Researcher: How does a small helical binder cover exposed aromatic rings while accommodating the charged side chains around them? That is the problem at this site on acyl carrier protein from Stenotrophomonas sp.

The target sequence is: MPEQPLQYPAHYPPTDRWKRFFIGLRWLGPDLSFFPALKVRQATRSPELLNAWGGGSKQQLAEQVGRIYAEQLHWRSPVFLPDDRMNVVLGGPTFDGTDAFDAWEVVRAVEEEFGVRFPDAFWNKPELTMAQVVTALHDARNLRMGKDA

The starting minibinder, with 69 residues and two helices, is: SNEALIKLYEMMIERIESSLDFLEEMAKAVEQSDMSEDDKERLMRHIRAIMKELEEMLAEAREMLARAQ

Modelled complex:
């Protein structure tokens, strides 16, 4: 079976701002019963799964950003796959300690590492995937290398 | 009973006020940091957007508390 992408179930995140604000309070917040399995699944990903990127520069980029995600957000594995949803990745492996500030610090860390600045609309794109991020980084790198040639 | 609703809304208000206080401290830290001005502006824009939503929720919670009393 192919490895499943990191993706929230359809009911999450809730559209109700009260439920979103009270994440972590079982009586008021959303149903988080899906999360332990998602967290374990990411934590047990082997490096061989990175072959899904097809090798070459895109796989290298995925490895580099995955290390940033693991370091900054404390994901147990640095392995992220093309169909992984960025709202899950930037949401991190804990629901009681992560906020929007942490997500934007990670975005800044990625942009600084690769010398790029993407518009907020790019990062806020619904259903943004790891593949879309890696492709944007790859295209930005190739543009710089072409200019330097 | 109204007593349970009052306690619920009081708890909600306290959590929102605490979050707003935290966001104010984060805003001060961002402004005092050595980030580029572009980075500061981006983070401040997001902090202010969250604060605006929380202020709207706070007003709603206070209205509901007043109606329950």
């Amino acid at each position: 079976m192919p490895e499943q992408p990191l993706q929230y179930p359809a009911h999450y995140p809730p559209t109700d701002r009260w439920k979103r604000f009270f994440i972590g309070l079982r009586w008021l917040g959303p149903d988080l019963s899906f999360f332990p399995a998602l967290k374990v699944r990411q934590a047990t990903r082997s490096p061989e799964l990175l072959n899904a990127w097809g090798g070459g520069s895109k796989q290298q980029l995925a490895e580099q950003v995955g290390r940033i995600y693991a370091e900054q957000l404390h994901w147990r594995s640095p392995v992220f796959l093309p169909d992984d949803r960025m709202n899950v990745v930037l949401g991190g492996p804990t629901f009681d300690g992560t906020d929007a500030f942490d997500a934007w610090e990670v975005v800044r860390a990625v942009e600084e590492e690769f010398g790029v600045r993407f518009p907020d609309a790019f990062w806020n794109k619904p259903e943004l995937t790891m593949a879309q991020v890696v492709t944007a980084l790859h295209d930005a790198r190739n543009l710089r290398m072409g200019k330097d040639a | 009973s109204n007593e349970a609703l009052i306690k619920l809304y009081e708890m909600m208000i306290e959590r929102i006020e605490s979050s707003l206080d935290f966001l104010e401290e984060m805003a001060k830290a961002v402004e005092q940091s050595d980030m580029s001005e572009d980075d500061k502006e981006r983070l401040m824009r997001h902090i202010r957007a969250i604060m605006k939503e929380l202020e709207e929720m706070l007003a709603e919670a206070r209205e509901m508390l007043a109606r329950a009393q």

Modeller: All structures and binding effects here are computed predictions, not measurements.

Researcher: What does R42W do in the binder's second helix?

Modeller: Predicted binding is weaker. R42 lies against target W104 and R117, forms salt bridges with E111 and D120, and hydrogen-bonds to the F118 backbone. Tryptophan cannot supply that charge pairing, which may explain why the mutant has no reliable placement.

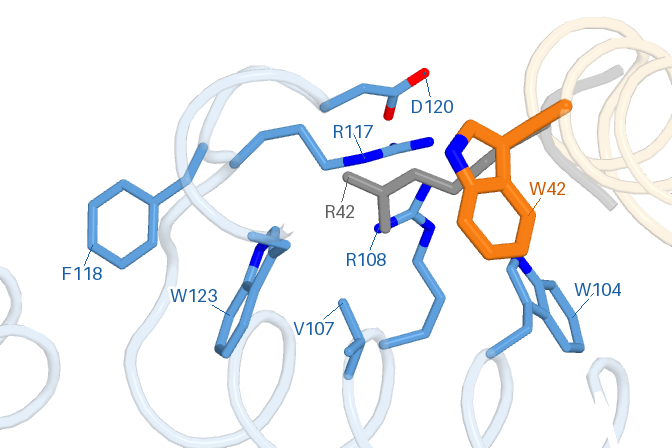
R42W near target W104, R117, F118 and D120, with the old side chain gray, the new one orange and target residues blue. Each close-up shows one of several predicted models, with close polar atoms joined by dashes; the text counts only contacts that most of the models share.

Researcher: And M57I, further along that helix?

Modeller: It is expected to reduce affinity. M57 nestles against target R17, W18 and F21, whereas the mutant's docking is uncertain. Branched isoleucine may fit there less well than flexible methionine.

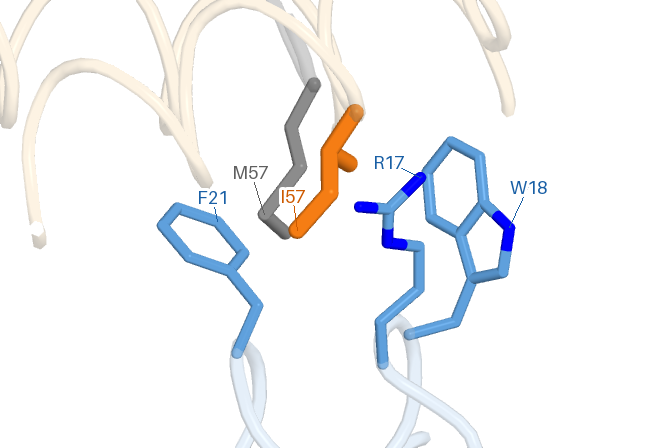
M57I beside target R17, W18 and F21.

Researcher: What about D39S+H46L, both in the second helix?

Modeller: Predicted binding is about the same. Serine gives up contact with target R108 and a salt bridge to R117, touching W104 instead. Leucine trades histidine's contact with target W104 and hydrogen bond to D120 for packing against A100 and F101. The starting sequence remains the working design.

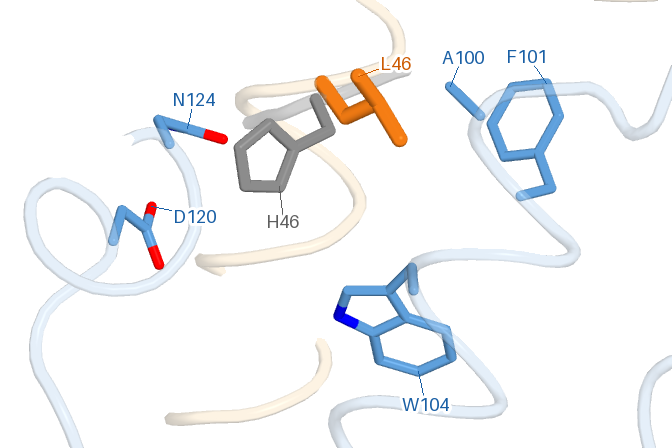
H46L with target A100, F101, W104 and D120.

Researcher: In the first helix, how does M11F+I16L fare?

Modeller: The modelled interface improves, and both replacements enter the working design. M11 only grazes target L28, while phenylalanine rests against L25 and L28. L16 keeps isoleucine's contacts with target W18 and F21. Fuller hydrophobic coverage is a plausible cause, though neither replacement is tested alone.

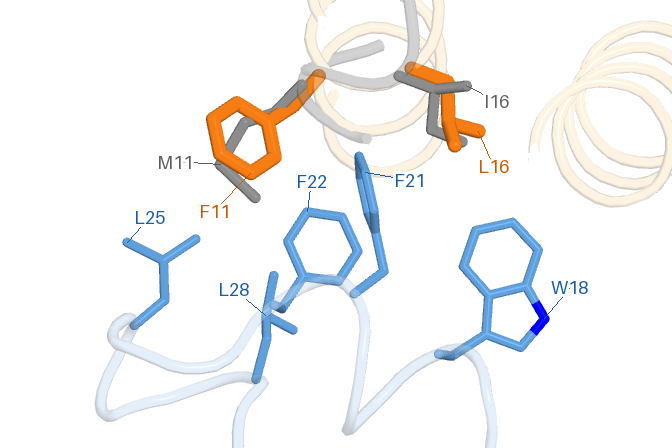
M11F+I16L facing target W18, F21, L25 and L28.

Researcher: What happens with I50M, midway along the second helix?

Modeller: The modelled interaction holds steady. Methionine reaches target A100 and F101, where isoleucine has no persistent contact, but this brings no evident benefit and is not kept.

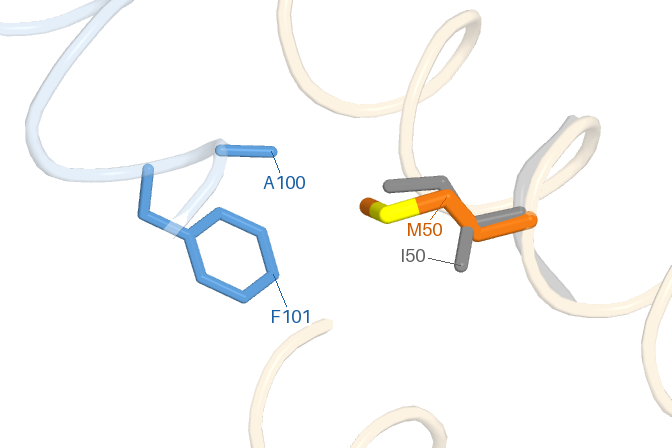
I50M near target A100 and F101.

Researcher: And D39I?

Modeller: That is predicted to diminish binding. Isoleucine still touches target R108 but loses the R117 salt bridge. Binder R42 also stops packing against target R117, although binder D38 now pairs with it. A hydrophobic side chain may suit these charged surroundings poorly.

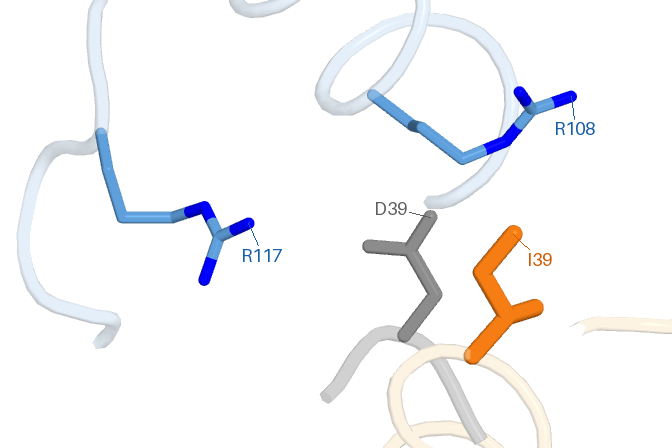
D39I beside target R108 and R117.

Researcher: What about M64W, near the end of the second helix?

Modeller: Predicted binding is stronger, so W64 joins the working design. Methionine makes no lasting contact, whereas tryptophan meets target W18. Its broad ring probably extends the hydrophobic interface.

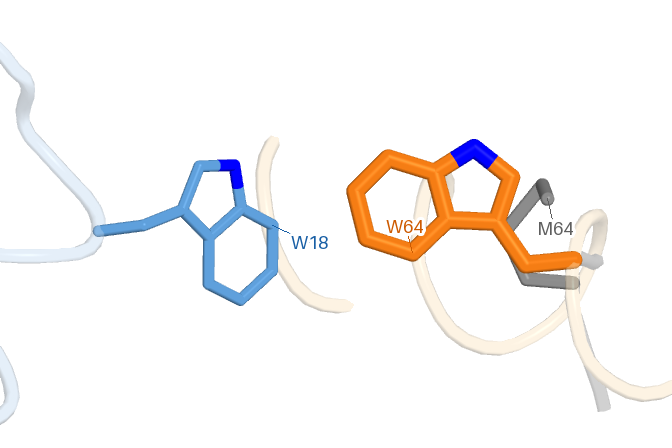
M64W with target W18.

Researcher: How does R42E+I47V do in that helix?

Modeller: The modelled interaction gets weaker. Glutamate hydrogen-bonds to target W104 and pairs with R108, but forfeits arginine's bridges to E111 and D120 and puts negative charge near D120. Valine preserves the contact with target F101, so charge reversal is the likelier cause.

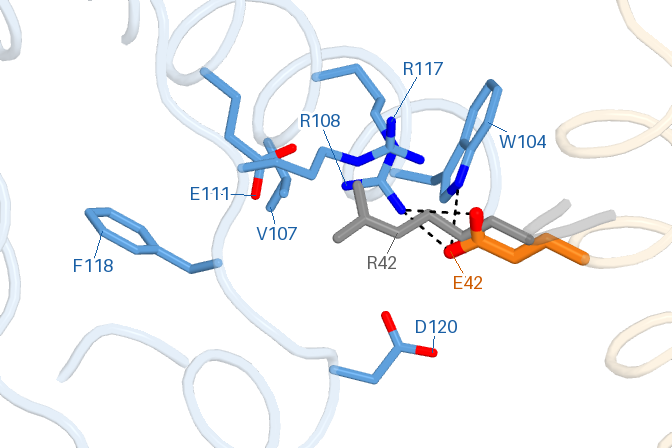
R42E among target W104, R108, E111 and D120.

Researcher: And L43Q+E56R, also in the second helix?

Modeller: The modelled interface deteriorates sharply, leaving no trustworthy bound arrangement. In the working design, L43 sits against target F101 and E56 pairs with target R17. Making the first polar and the second positive could both contribute.

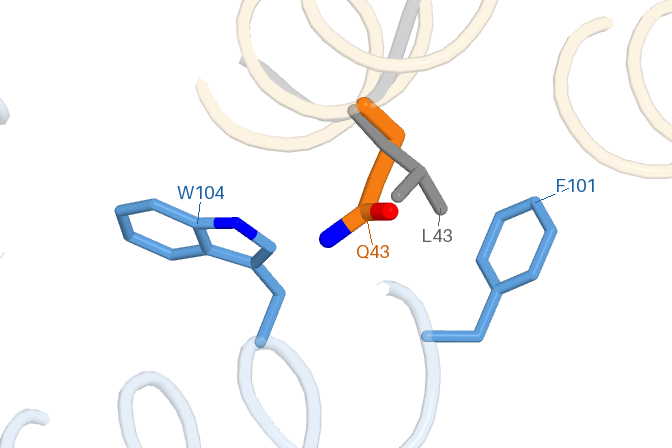
L43Q overlaid on the earlier design's pose, with target F101 and W104.

Researcher: What does R15K+M57N do, with one replacement in each helix?

Modeller: It is expected to reduce affinity greatly. R15 lies along target F21 and F22, and M57 covers target R17, W18 and F21. The mutant cannot be placed with confidence. Lost coverage of these rings is plausible, but the two effects cannot be separated.

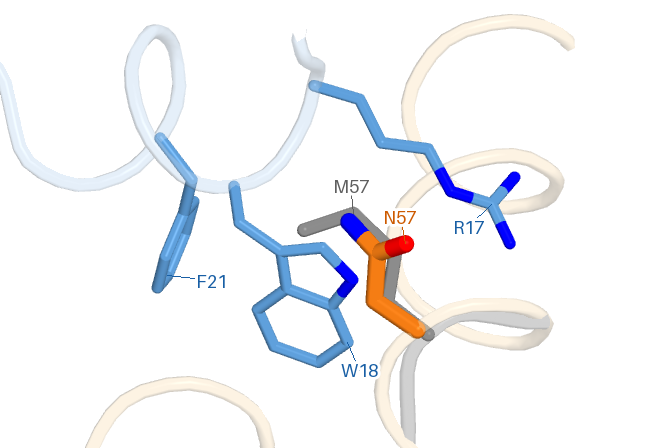
M57N overlaid on the earlier design's pose, with target R17, W18 and F21.

Researcher: What about L16R+M35Q, in the first helix and the connecting loop?

Modeller: Predicted binding is far weaker, and the binder shifts. Arginine keeps target F21 and hydrogen-bonds to the F21 and I23 backbone, but loses W18. Binder M12 also leaves target W18, and binder R15 leaves target F21 and F22. New contacts, including a hydrogen bond from Q35 to target R108, do not compensate. Charge at position 16 probably disrupts the aromatic patch.

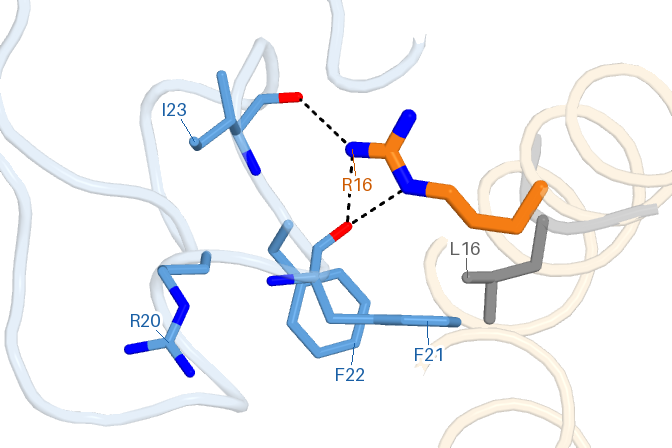
L16R near target F21 and I23, with the old binder overlaid on the new pose.

Researcher: And M35I alone?

Modeller: Predicted binding hardly changes, so M35 stays. Methionine has no steady partner and isoleucine merely brushes target R108, suggesting a peripheral position.

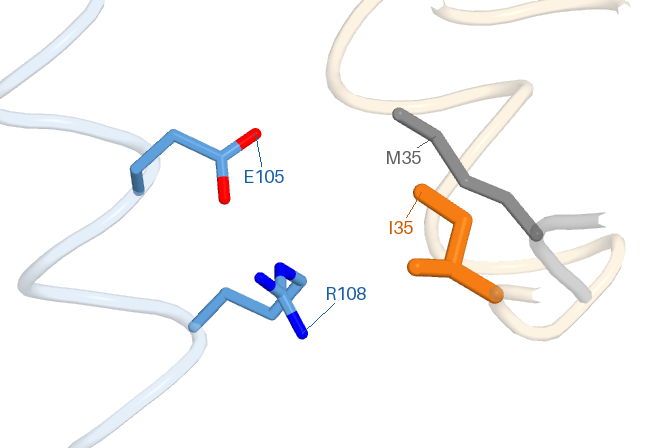
M35I near target E105 and R108.

Researcher: How does E56A fare?

Modeller: It is expected to leave affinity much the same and is not adopted. Alanine loses the salt bridge to target R17, perhaps tolerably because binder E60 also pairs with that arginine.

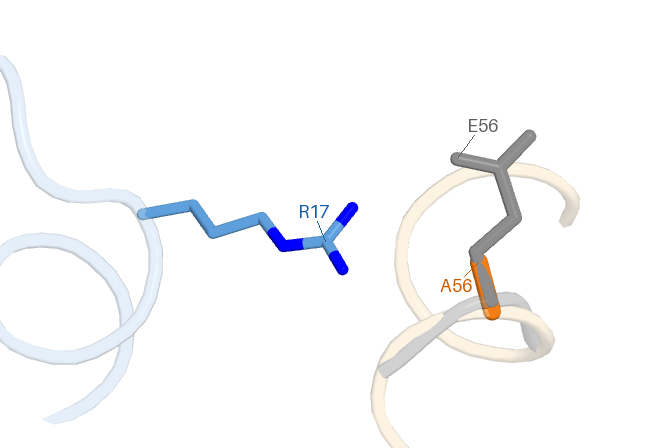
E56A beside target R17.

Researcher: What about L8W+D39Q, one in each helix?

Modeller: The pair is predicted to diminish binding. Tryptophan contacts target L28, as leucine does. Glutamine stays against target R108, exchanges the R117 salt bridge for a hydrogen bond to E111, and removes a like-charge encounter with E112. These contacts do not reveal which replacement is responsible.

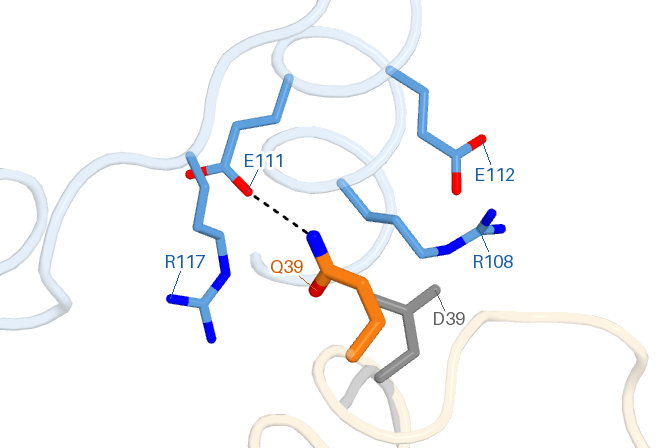
D39Q among target R108, E111, E112 and R117.

Researcher: And M26K+H46L, again one in each helix?

Modeller: The modelled interaction gets stronger, and the working design takes both. Lysine retains methionine's contact with target F101, while position 46 moves from target W104 to A100 and F101. Leucine plausibly suits that nonpolar surface, but H46L brings no net gain alongside D39S, so the credit belongs to the pair.

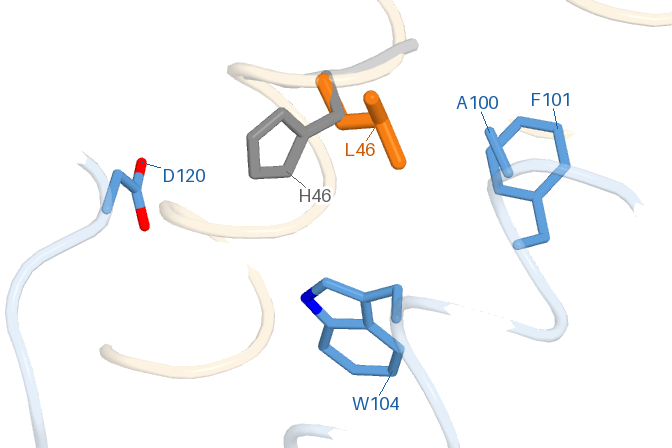
H46L facing target A100, F101 and W104.

Researcher: Back in the loop, what does M35D do?

Modeller: The modelled interface is no better or worse. A glancing contact with target W104 gives way to a salt bridge with R108, which may be worth little if exposed to water. M35 remains.

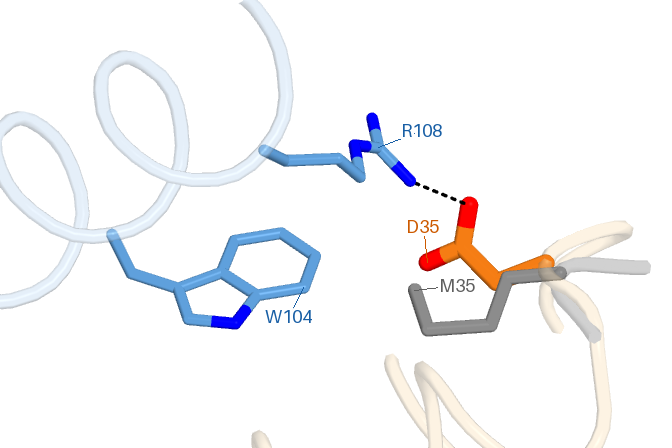
M35D with target W104 and R108.

Researcher: How about S18G+I50M?

Modeller: Predicted binding stays level, and neither is kept. Position 18, in the first helix, makes no regular target contact with either side chain. M50 again fits more closely than isoleucine against target A100 and F101, without apparent reward.

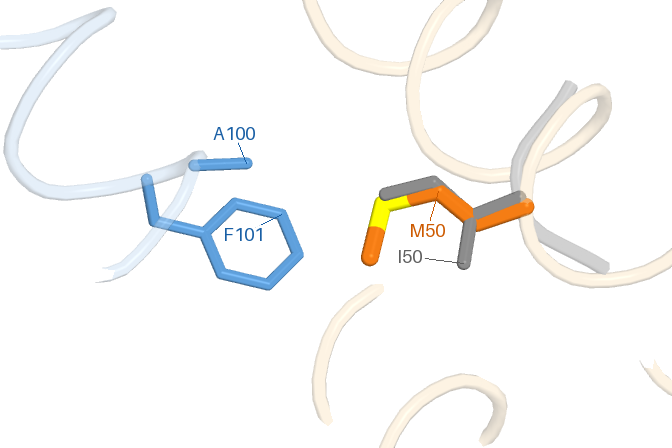
I50M beside target A100 and F101.

Researcher: What happens with F11W+R45L?

Modeller: The modelled interface deteriorates. Tryptophan keeps target L25 but swaps L28 for F22. In the second helix, L45 loses arginine's salt bridge to target D120, while binder R42 lets go of target W104 and the F118 backbone. Disturbance of that network may matter, though either replacement could contribute.

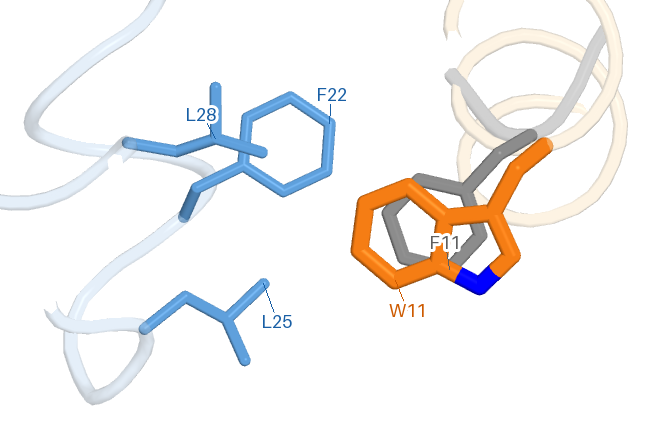
F11W near target F22, L25 and L28.

Researcher: And D39T+I50M?

Modeller: Expected affinity is essentially unchanged, so neither is carried forward. Threonine keeps contact with target W104 without aspartate's bridges to R108 and R117, and M50 settles against target F101. Those bridges appear dispensable in this combination.

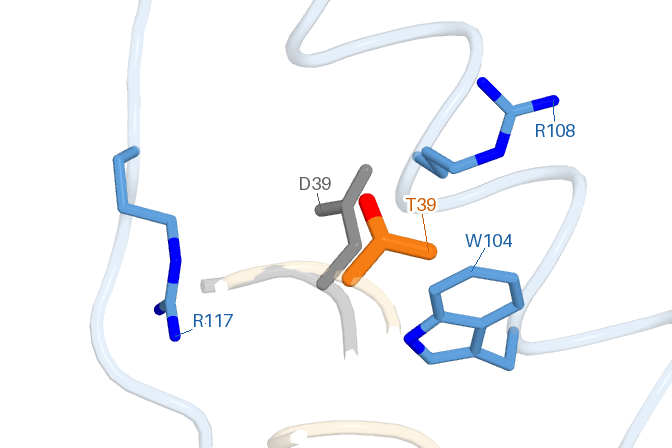
D39T with target W104, R108 and R117.

Researcher: Which design is best overall?

Modeller: The one carrying M11F+I16L+M26K+H46L+M64W. Its predicted binding is far stronger than the starting design's, and its interface is modelled with confidence.

Its sequence is: SNEALIKLYEFMIERLESSLDFLEEKAKAVEQSDMSEDDKERLMRLIRAIMKELEEMLAEAREWLARAQ

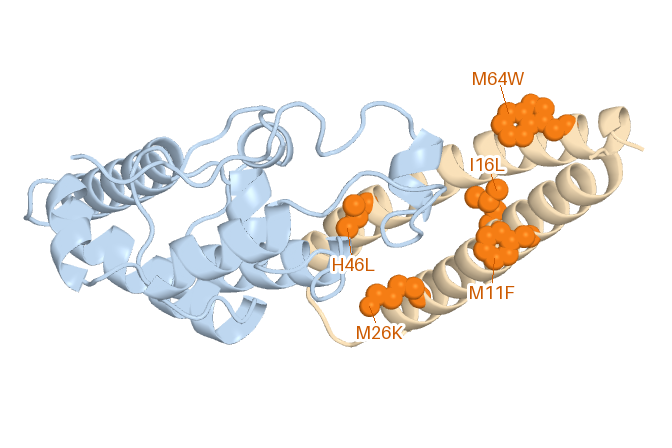
The final complex, with the target pale blue, the binder pale orange and side chains that differ from the start as orange spheres.

Researcher: So what does this target want from a binder?

Modeller: The predictions favor hydrophobic coverage of two patches. On the first, binder M12, L16, M57 and W64, helped by R15, cover target W18, F21 and F22, while binder L8 and F11 extend over the area around target L25 and L28. Tryptophan at 64 is the only replacement predicted to boost binding on its own. On the second, binder L43, L46 and I47 gather around target F101, joined by K26, presumably through its hydrocarbon stem.

Beside that patch, the predictions favor arginine at binder position 42, pairing with target E111 and D120, with binder R45 as possible support. Position 39 takes aspartate, and small polar serine or threonine is tolerated in the combinations tried. Extra contacts at 35 and 50 add little, as does the salt bridge from 56.

They argue against tryptophan at 42 and isoleucine at 39 or 57. Less certainly, because the evidence comes from paired replacements, they also argue against reversing the charge at 42 or placing charged or polar side chains at 16, 43 and 57, where the binder meets the target's aromatic rings.